Substitutions in a nanobody against a GIY-YIG nuclease family protein

The surface covered by the nanobody was a largely helical patch, bordered by loop and strand residues, on a GIY-YIG nuclease family protein from Bacillota. All binding effects and structures described here were predicted by computation, not measured.

Target sequence: MNMDRKKELKEEYKNYRPEMGLFVIRHIETGKAFLEATNNIKGKINSDVFQLNMETFMRNRDLNKDWKRFGKDAFEVVVLEKLEYDEDDQGGKDYSDELEMLYGEWQRKLRSEGTELY

Starting nanobody: EVQLVESGGRLVRTGGSLRLSCAASGFAVSDSNVGWFRQAPGKEREVVAAIFKEGGKTWHADFVKGRFTISRDNAKNTVYLQMNSLKPEDTAVYYCAALIMYSYSNILMYWGQGTQVTVSS

Folding the sequences together gives this model.
């Protein structure tokens, strides 16, 4: 790897700030929701939807089954909340604890509203 | 414009080998999850193999493990399916497909037109 390429990769890494937070994949008719917290919303949605379309989404067999039965158009993807990066984060900070807390808060909120979860 | 063009399907004998190509345009295969699917007459379409954006991780269905290998060439923007030890039950139209996310609410699956693979006894 030449010096220019190595410098380019370092700059790309420093600027990498994918949106993080919570989203649901929700069955439109029933409101039943699959809740997920992630440090990369776009990447996780892309991976999950692709796996669901392949019928290989093993992390939740009920969602995998319903996706096959009802099809992609019966579901919606909704970002519930984005988690902000700390101002002094230079990259690589672990937000797992914050994401876990946010997940629990939303899980309780959805259940209190009568939402069934996958 | 997003396009996927499969090629390489043909008639082969049982035990033979074949490599399918999926040439992509309008997006980078390195930025997408790409899969190979197949559909035999009278059967539902089924996934054969996939290559994922993250780390180029691959997945293969159990019925092809050890025989088929998915790969990609980012410089050629092409995804491959190497098919070895072919059996008559591998006879099908093979499709490649990619998932493109334009926004959280606009996620589209693009399919190629397919390429016919026929495996004779």
């Amino acid at each position: 790897m030449n010096m220019d390429r190595k410098k380019e990769l370092k700059e790309e890494y420093k600027n990498y700030r994918p949106e993080m937070g919570l989203f649901v994949i929700r069955h439109i008719e029933t409101g039943k929701a699959f809740l997920e917290a992630t440090n990369n919303i776009k990447g996780k949605i892309n991976s999950d939807v692709f796996q669901l379309n392949m019928e290989t989404f093993m992390r939740n067999r009920d969602l995998n089954k319903d996706w096959k039965r009802f099809g992609k158009d019966a579901f919606e993807v909704v970002v519930l909340e984005k988690l902000e990066y700390d101002e002094d984060d230079q990259g690589g900070k672990d937000y797992s604890d914050e994401l876990e807390m946010l997940y629990g808060e939303w899980q309780r909120k959805l259940r209190s509203e009568g939402t069934e979860l996958y | 414009e997003v396009q996927l063009v499969e090629s390489g399907g043909r008639l082969v004998r049982t035990g033979g080998s074949l490599r399918l190509s999926c040439a992509a345009s309008g997006f980078a295969v390195s930025d997408s999850n790409v899969g190979w699917f197949r559909q035999a007459p009278g059967k539902e379409r089924e996934v054969v193999a996939a290559i994922f954006k993250e780390g180029g991780k691959t997945w293969h269905a159990d019925f092809v493990k050890g025989r088929f290998t998915i790969s990609r060439d980012n410089a050629k923007n092409t995804v491959y399916l190497q098919m070895n030890s072919l059996k008559p039950e591998d006879t099908a139209v093979y499709y490649c497909a990619a998932l493109i996310m334009y926004s959280y609410s606009n996620i589209l699956m693009y399919w190629g037109q397919g390429t016919q693979v026929t495996v004779s006894s």

Positions were numbered sequentially along each chain, not by an antibody scheme. Every substitution was made in the binder.

The first design changed M to W at position 101, in CDR3. The starting nanobody could not be placed reliably on the target, so the contacts of M101 were unknown. The variant ranked lower. Its placement was also uncertain, leaving the result unexplained.

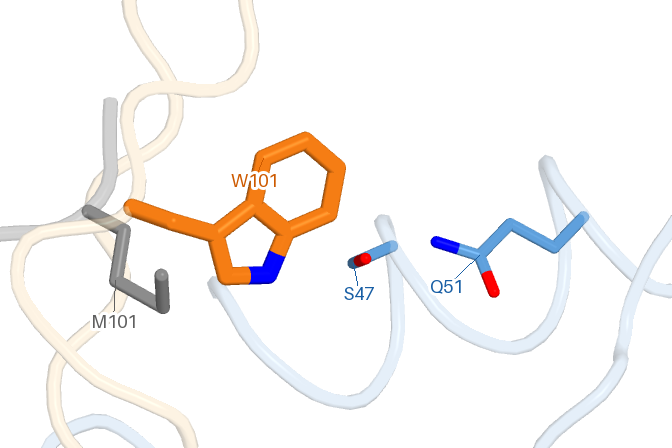
M to W at position 101 near target S47 and Q51, with the old binder laid onto the new pose (old side chain gray, new orange, target residues blue). Dashes in these pictures mark polar contacts in a single prediction; the description keeps to bonds found in a majority of the models.

Again from the start, Y to L at position 104 replaced a CDR3 tyrosine whose contacts were unknown. Predicted affinity was lower, and no dependable pose emerged to show why.

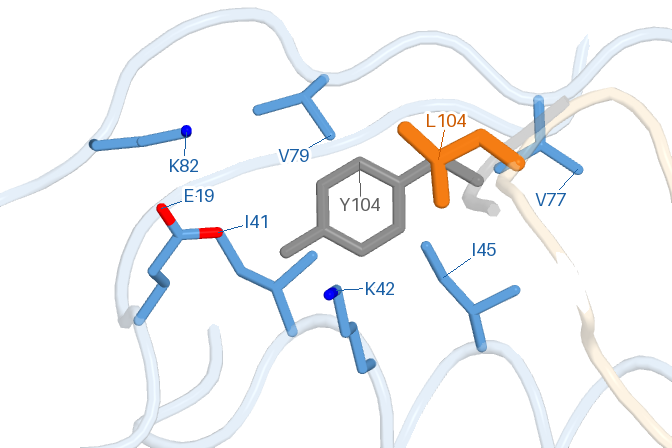
Y to L at position 104 near target E19, I41, K42, I45 and V79.

The next design combined V to I at position 34 (CDR1), K to S at position 53 (CDR2) and L to E at position 108 (CDR3), all at sites without assignable contacts. It ranked far higher than the start and became the best design so far. Binder E108 formed a salt bridge with target K72, binder I34 grazed target F50, and binder S53 made no consistent contact. The charge pair may have helped, but no substitution was tested alone.

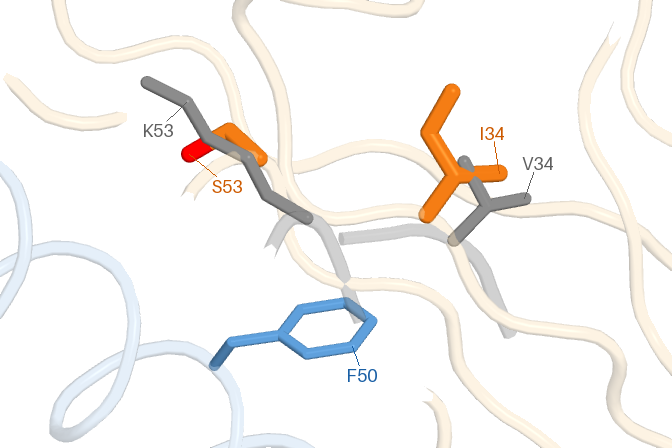
V to I at position 34 and K to S at position 53, with target F50.

On that background, CDR3 received L to H at position 99, Y to V at position 104 and M to S at position 109. L99 had rested against target N46, V49 and F50, and M109 against target F50 and N53. Y104 had hydrogen-bonded to target E19 while lying against I41, K42, I45 and V79. This was a far poorer predicted binder, with no reliable pose. Losing so much nonpolar contact at once was a plausible cause.

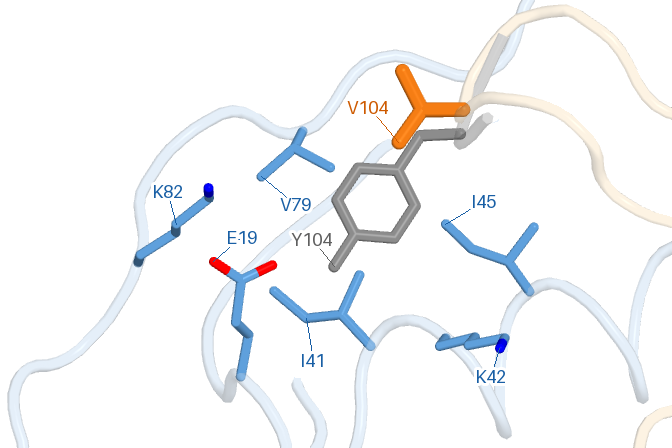
Y to V at position 104, laid onto the earlier design's pose, near target E19, I41, I45 and V79.

M to F at position 109 replaced the methionine lying against target F50 and N53. The ranking was essentially unchanged, and M109 was retained. Phenylalanine touched the same residues, suggesting that either hydrophobic side chain could serve, although the salt bridge from binder E108 to target K72 was lost.

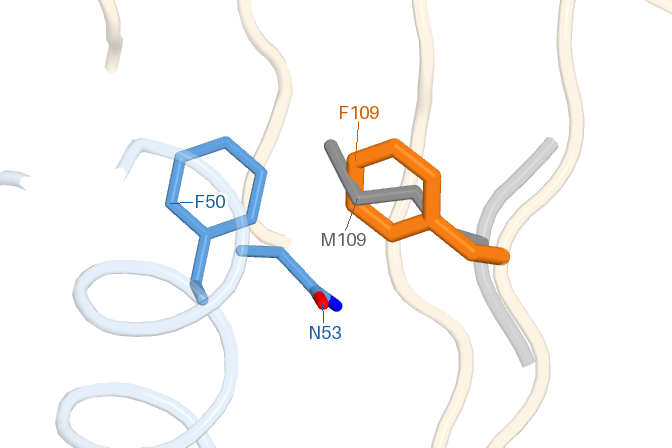
M to F at position 109 beside target F50 and N53.

Another design joined D to Q at position 31, I to Y at position 34 and M to T at position 101. In CDR1, D31 and I34 had only brushed target N46 and F50, respectively, whereas M101 had sat against target K42, I45 and N46. Predicted affinity was far lower, and the pose became uncertain. Threonine may have been too short to replace methionine, but the CDR1 substitutions could also have contributed.

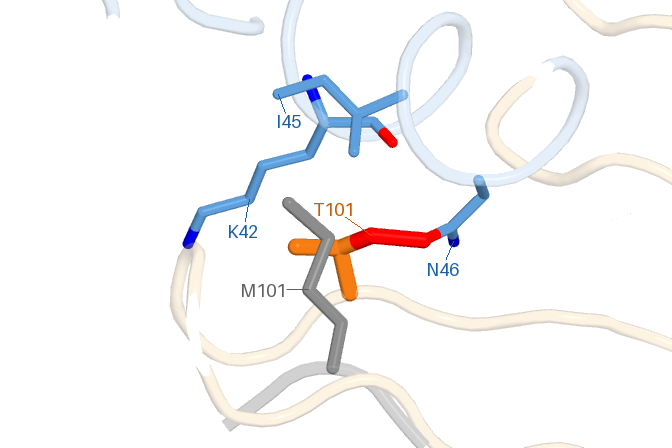
M to T at position 101 beside target K42, I45 and N46.

I to W at position 34 enlarged a residue in marginal contact with target F50. The design ranked lower than the best so far. Tryptophan touched F50 just as lightly, so the contacts did not explain the decline.

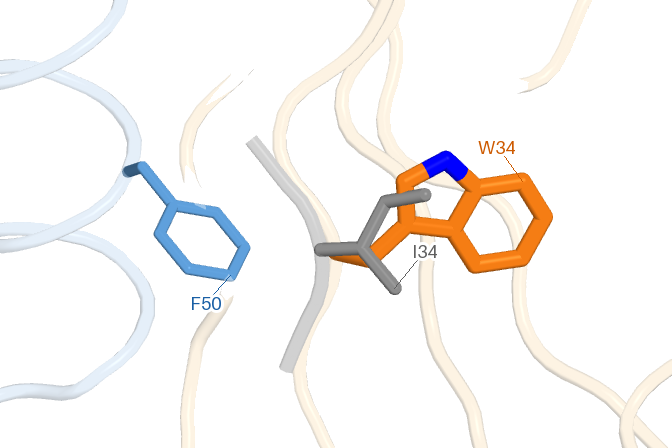
I to W at position 34 near target F50.

N to V at position 33 replaced a CDR1 asparagine that leaned on target F50. The result was a poorer predicted binder. V33 contacted target N46 and F50, binder F37 gained contact with target F50, and binder L99 gained a backbone hydrogen bond to target N46. However, binder A50 left target M54, binder F52 left target F50, and the E108 salt bridge disappeared. The rearrangement apparently cost more than it returned.

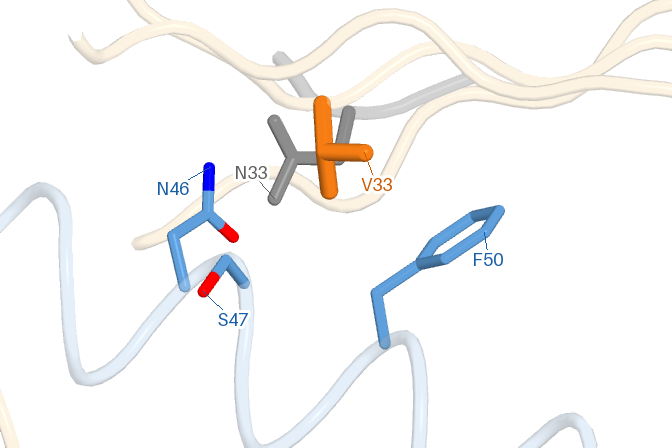
N to V at position 33 near target N46, S47 and F50.

In CDR2, F to V at position 52 removed a ring that had lain against target F50. This design ranked far lower and could not be placed with confidence. Valine probably lacked the reach and broad face needed to meet the target's ring.

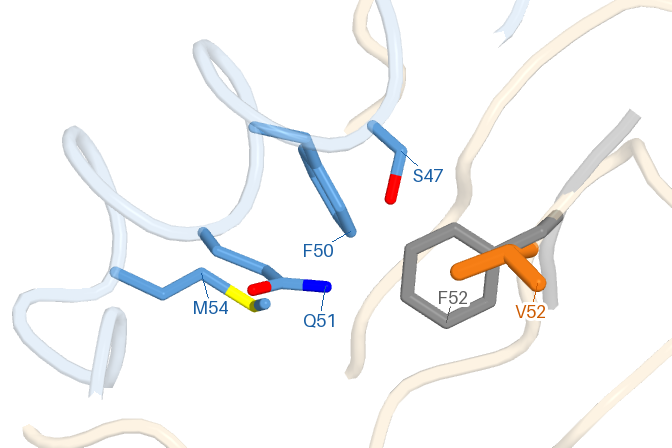
F to V at position 52 near target S47, F50, Q51 and M54.

N to W at position 33 exchanged the small amide beside target F50 for an indole. Predicted affinity was far lower, with no trustworthy pose. Together with the valine result, this suggested a site suited to a compact, polar side chain.

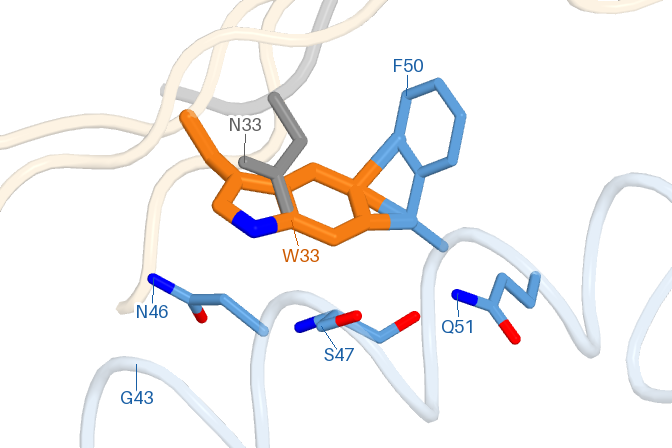
N to W at position 33 near target N46, S47, F50 and Q51.

Y to F at position 104 kept the ring that lay against target I41, K42, I45 and V79 but removed the hydroxyl, the likely partner of target E19. The variant was a far poorer predicted binder, and its placement was unresolved. Because only the hydroxyl differed, the hydrogen bond to the glutamate appeared important.

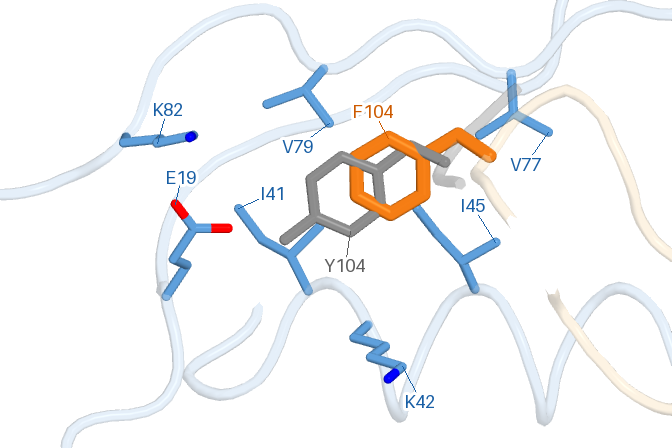
Y to F at position 104 near target E19, I41, K42, I45 and V79.

Y to Q at position 104 replaced the same tyrosine with a flexible amide. It ranked far lower and gave no reliable pose. Glutamine can donate a hydrogen bond, but it presumably could not both reach target E19 and cover the neighbouring hydrophobic residues.

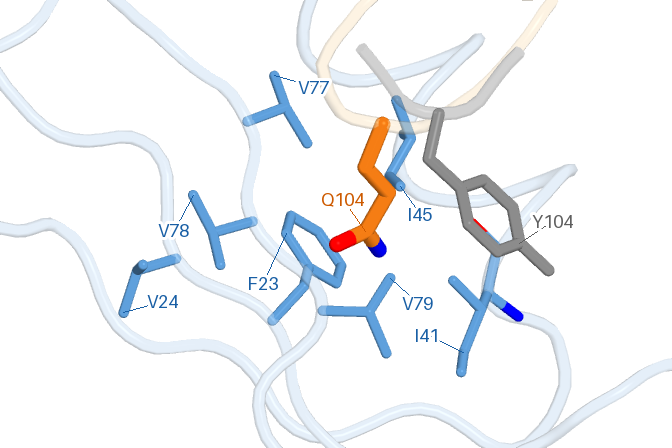
Y to Q at position 104, laid onto the earlier design's pose, near target F23, I41, I45 and V79.

Y to Q at position 104 was then combined with E to Q at position 54 and L to E at position 99. E54, in CDR2, had skimmed target N40, while L99 had covered target N46, V49 and F50. Predicted affinity was far lower than for the best design so far, and the pose was undetermined. The tyrosine substitution alone had caused a large drop, so the roles of the others remained unclear.

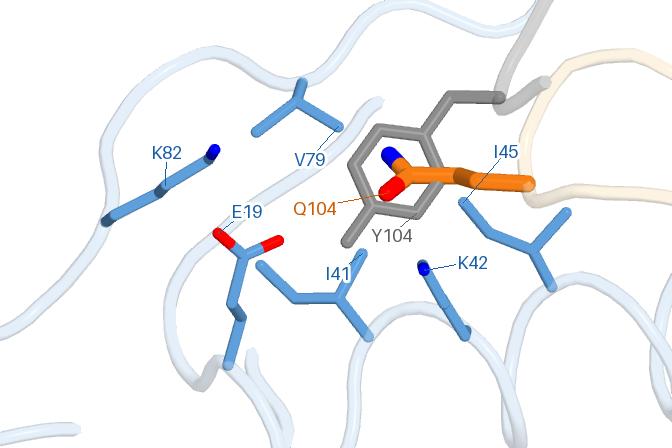
Y to Q at position 104 near target E19, I41, K42, I45 and V79.

F to Y at position 52 added a hydroxyl to the ring resting on target F50. The design ranked higher, and the substitution was carried forward. Y52 kept that contact and formed a hydrogen bond to target Q51. Unlike valine, tyrosine preserved the aromatic contact, and its polar tip probably suited the adjacent amide.

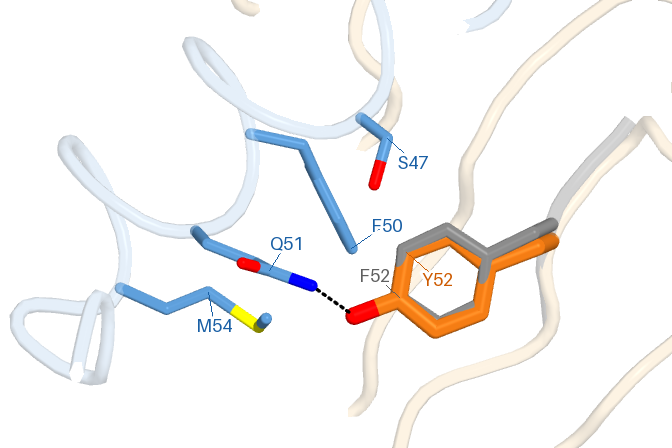
F to Y at position 52 near target S47, F50, Q51 and M54.

L to Q at position 99 put an amide in place of the leucine against target N46, V49 and F50. This was a better predicted binder and became the best design so far. Q99 stayed against target V49 and F50 while hydrogen-bonding to the target backbone at N46 and F50 and to the side chains of target N46 and N53. It likely satisfied polar groups that leucine could not.

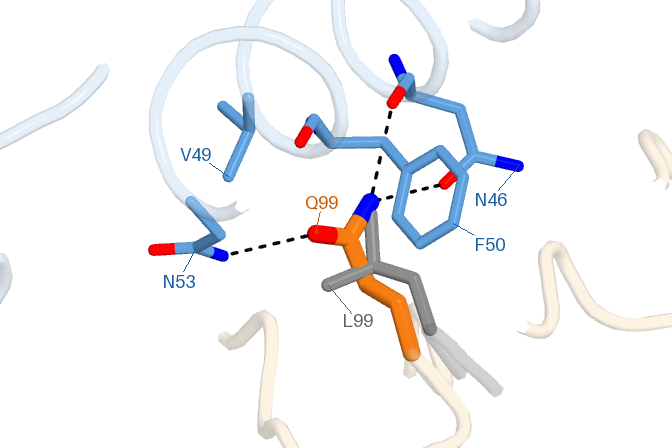
L to Q at position 99 beside target N46, V49, F50 and N53.

A further design combined A to T at position 28 (CDR1), E to D at position 54 and Q to L at position 99. A28 had made no persistent contact, E54 had grazed target N40, and Q99 had held the hydrogen bonds just described. The design ranked lower. Neither T28 nor D54 engaged the target steadily, and L99 touched target N46, V49 and F50 without hydrogen bonds. Their loss was the likeliest cause, given the preceding single substitution.

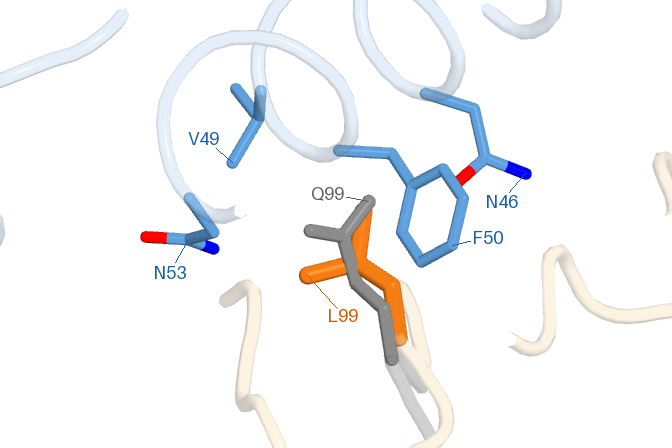
Q to L at position 99 beside target N46, V49, F50 and N53.

The best design overall ranked far higher than the start and had a confidently predicted interface. It carried V to I at position 34, F to Y at position 52, K to S at position 53, L to Q at position 99 and L to E at position 108.

Final nanobody: EVQLVESGGRLVRTGGSLRLSCAASGFAVSDSNIGWFRQAPGKEREVVAAIYSEGGKTWHADFVKGRFTISRDNAKNTVYLQMNSLKPEDTAVYYCAAQIMYSYSNIEMYWGQGTQVTVSS

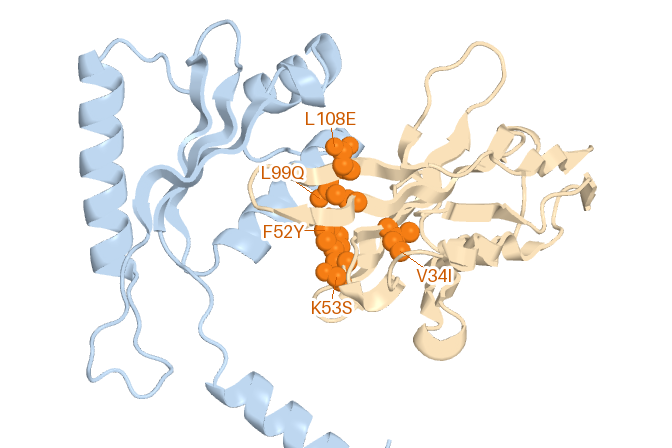
The whole final complex, with the target pale blue, the binder pale orange and side chains that differ from the start as orange spheres.

The predictions favored a binder that surrounded target F50 with a compact asparagine at position 33, an aromatic ring at 52, a hydrogen-bonding glutamine at 99, and methionine or phenylalanine at 109. Tyrosine was preferred at 52, although its bond to target Q51 was not among the final contacts. Position 104 called for tyrosine, with its ring against target I41, K42, I45 and V79 and its hydrogen bond to E19. Methionine at 101 covered target K42, I45 and N46.

Around this core, binder F37, V47 and A50 met target M54, binder W59 met target T56, and binder I107 met target V49. Binder E44 and E108 paired with target K68 and K72, respectively, though neither charge was tested in isolation. The predictions disfavored every tested replacement of binder Y104, valine at position 33 or 52, and bulky tryptophan at position 33, 34 or 101.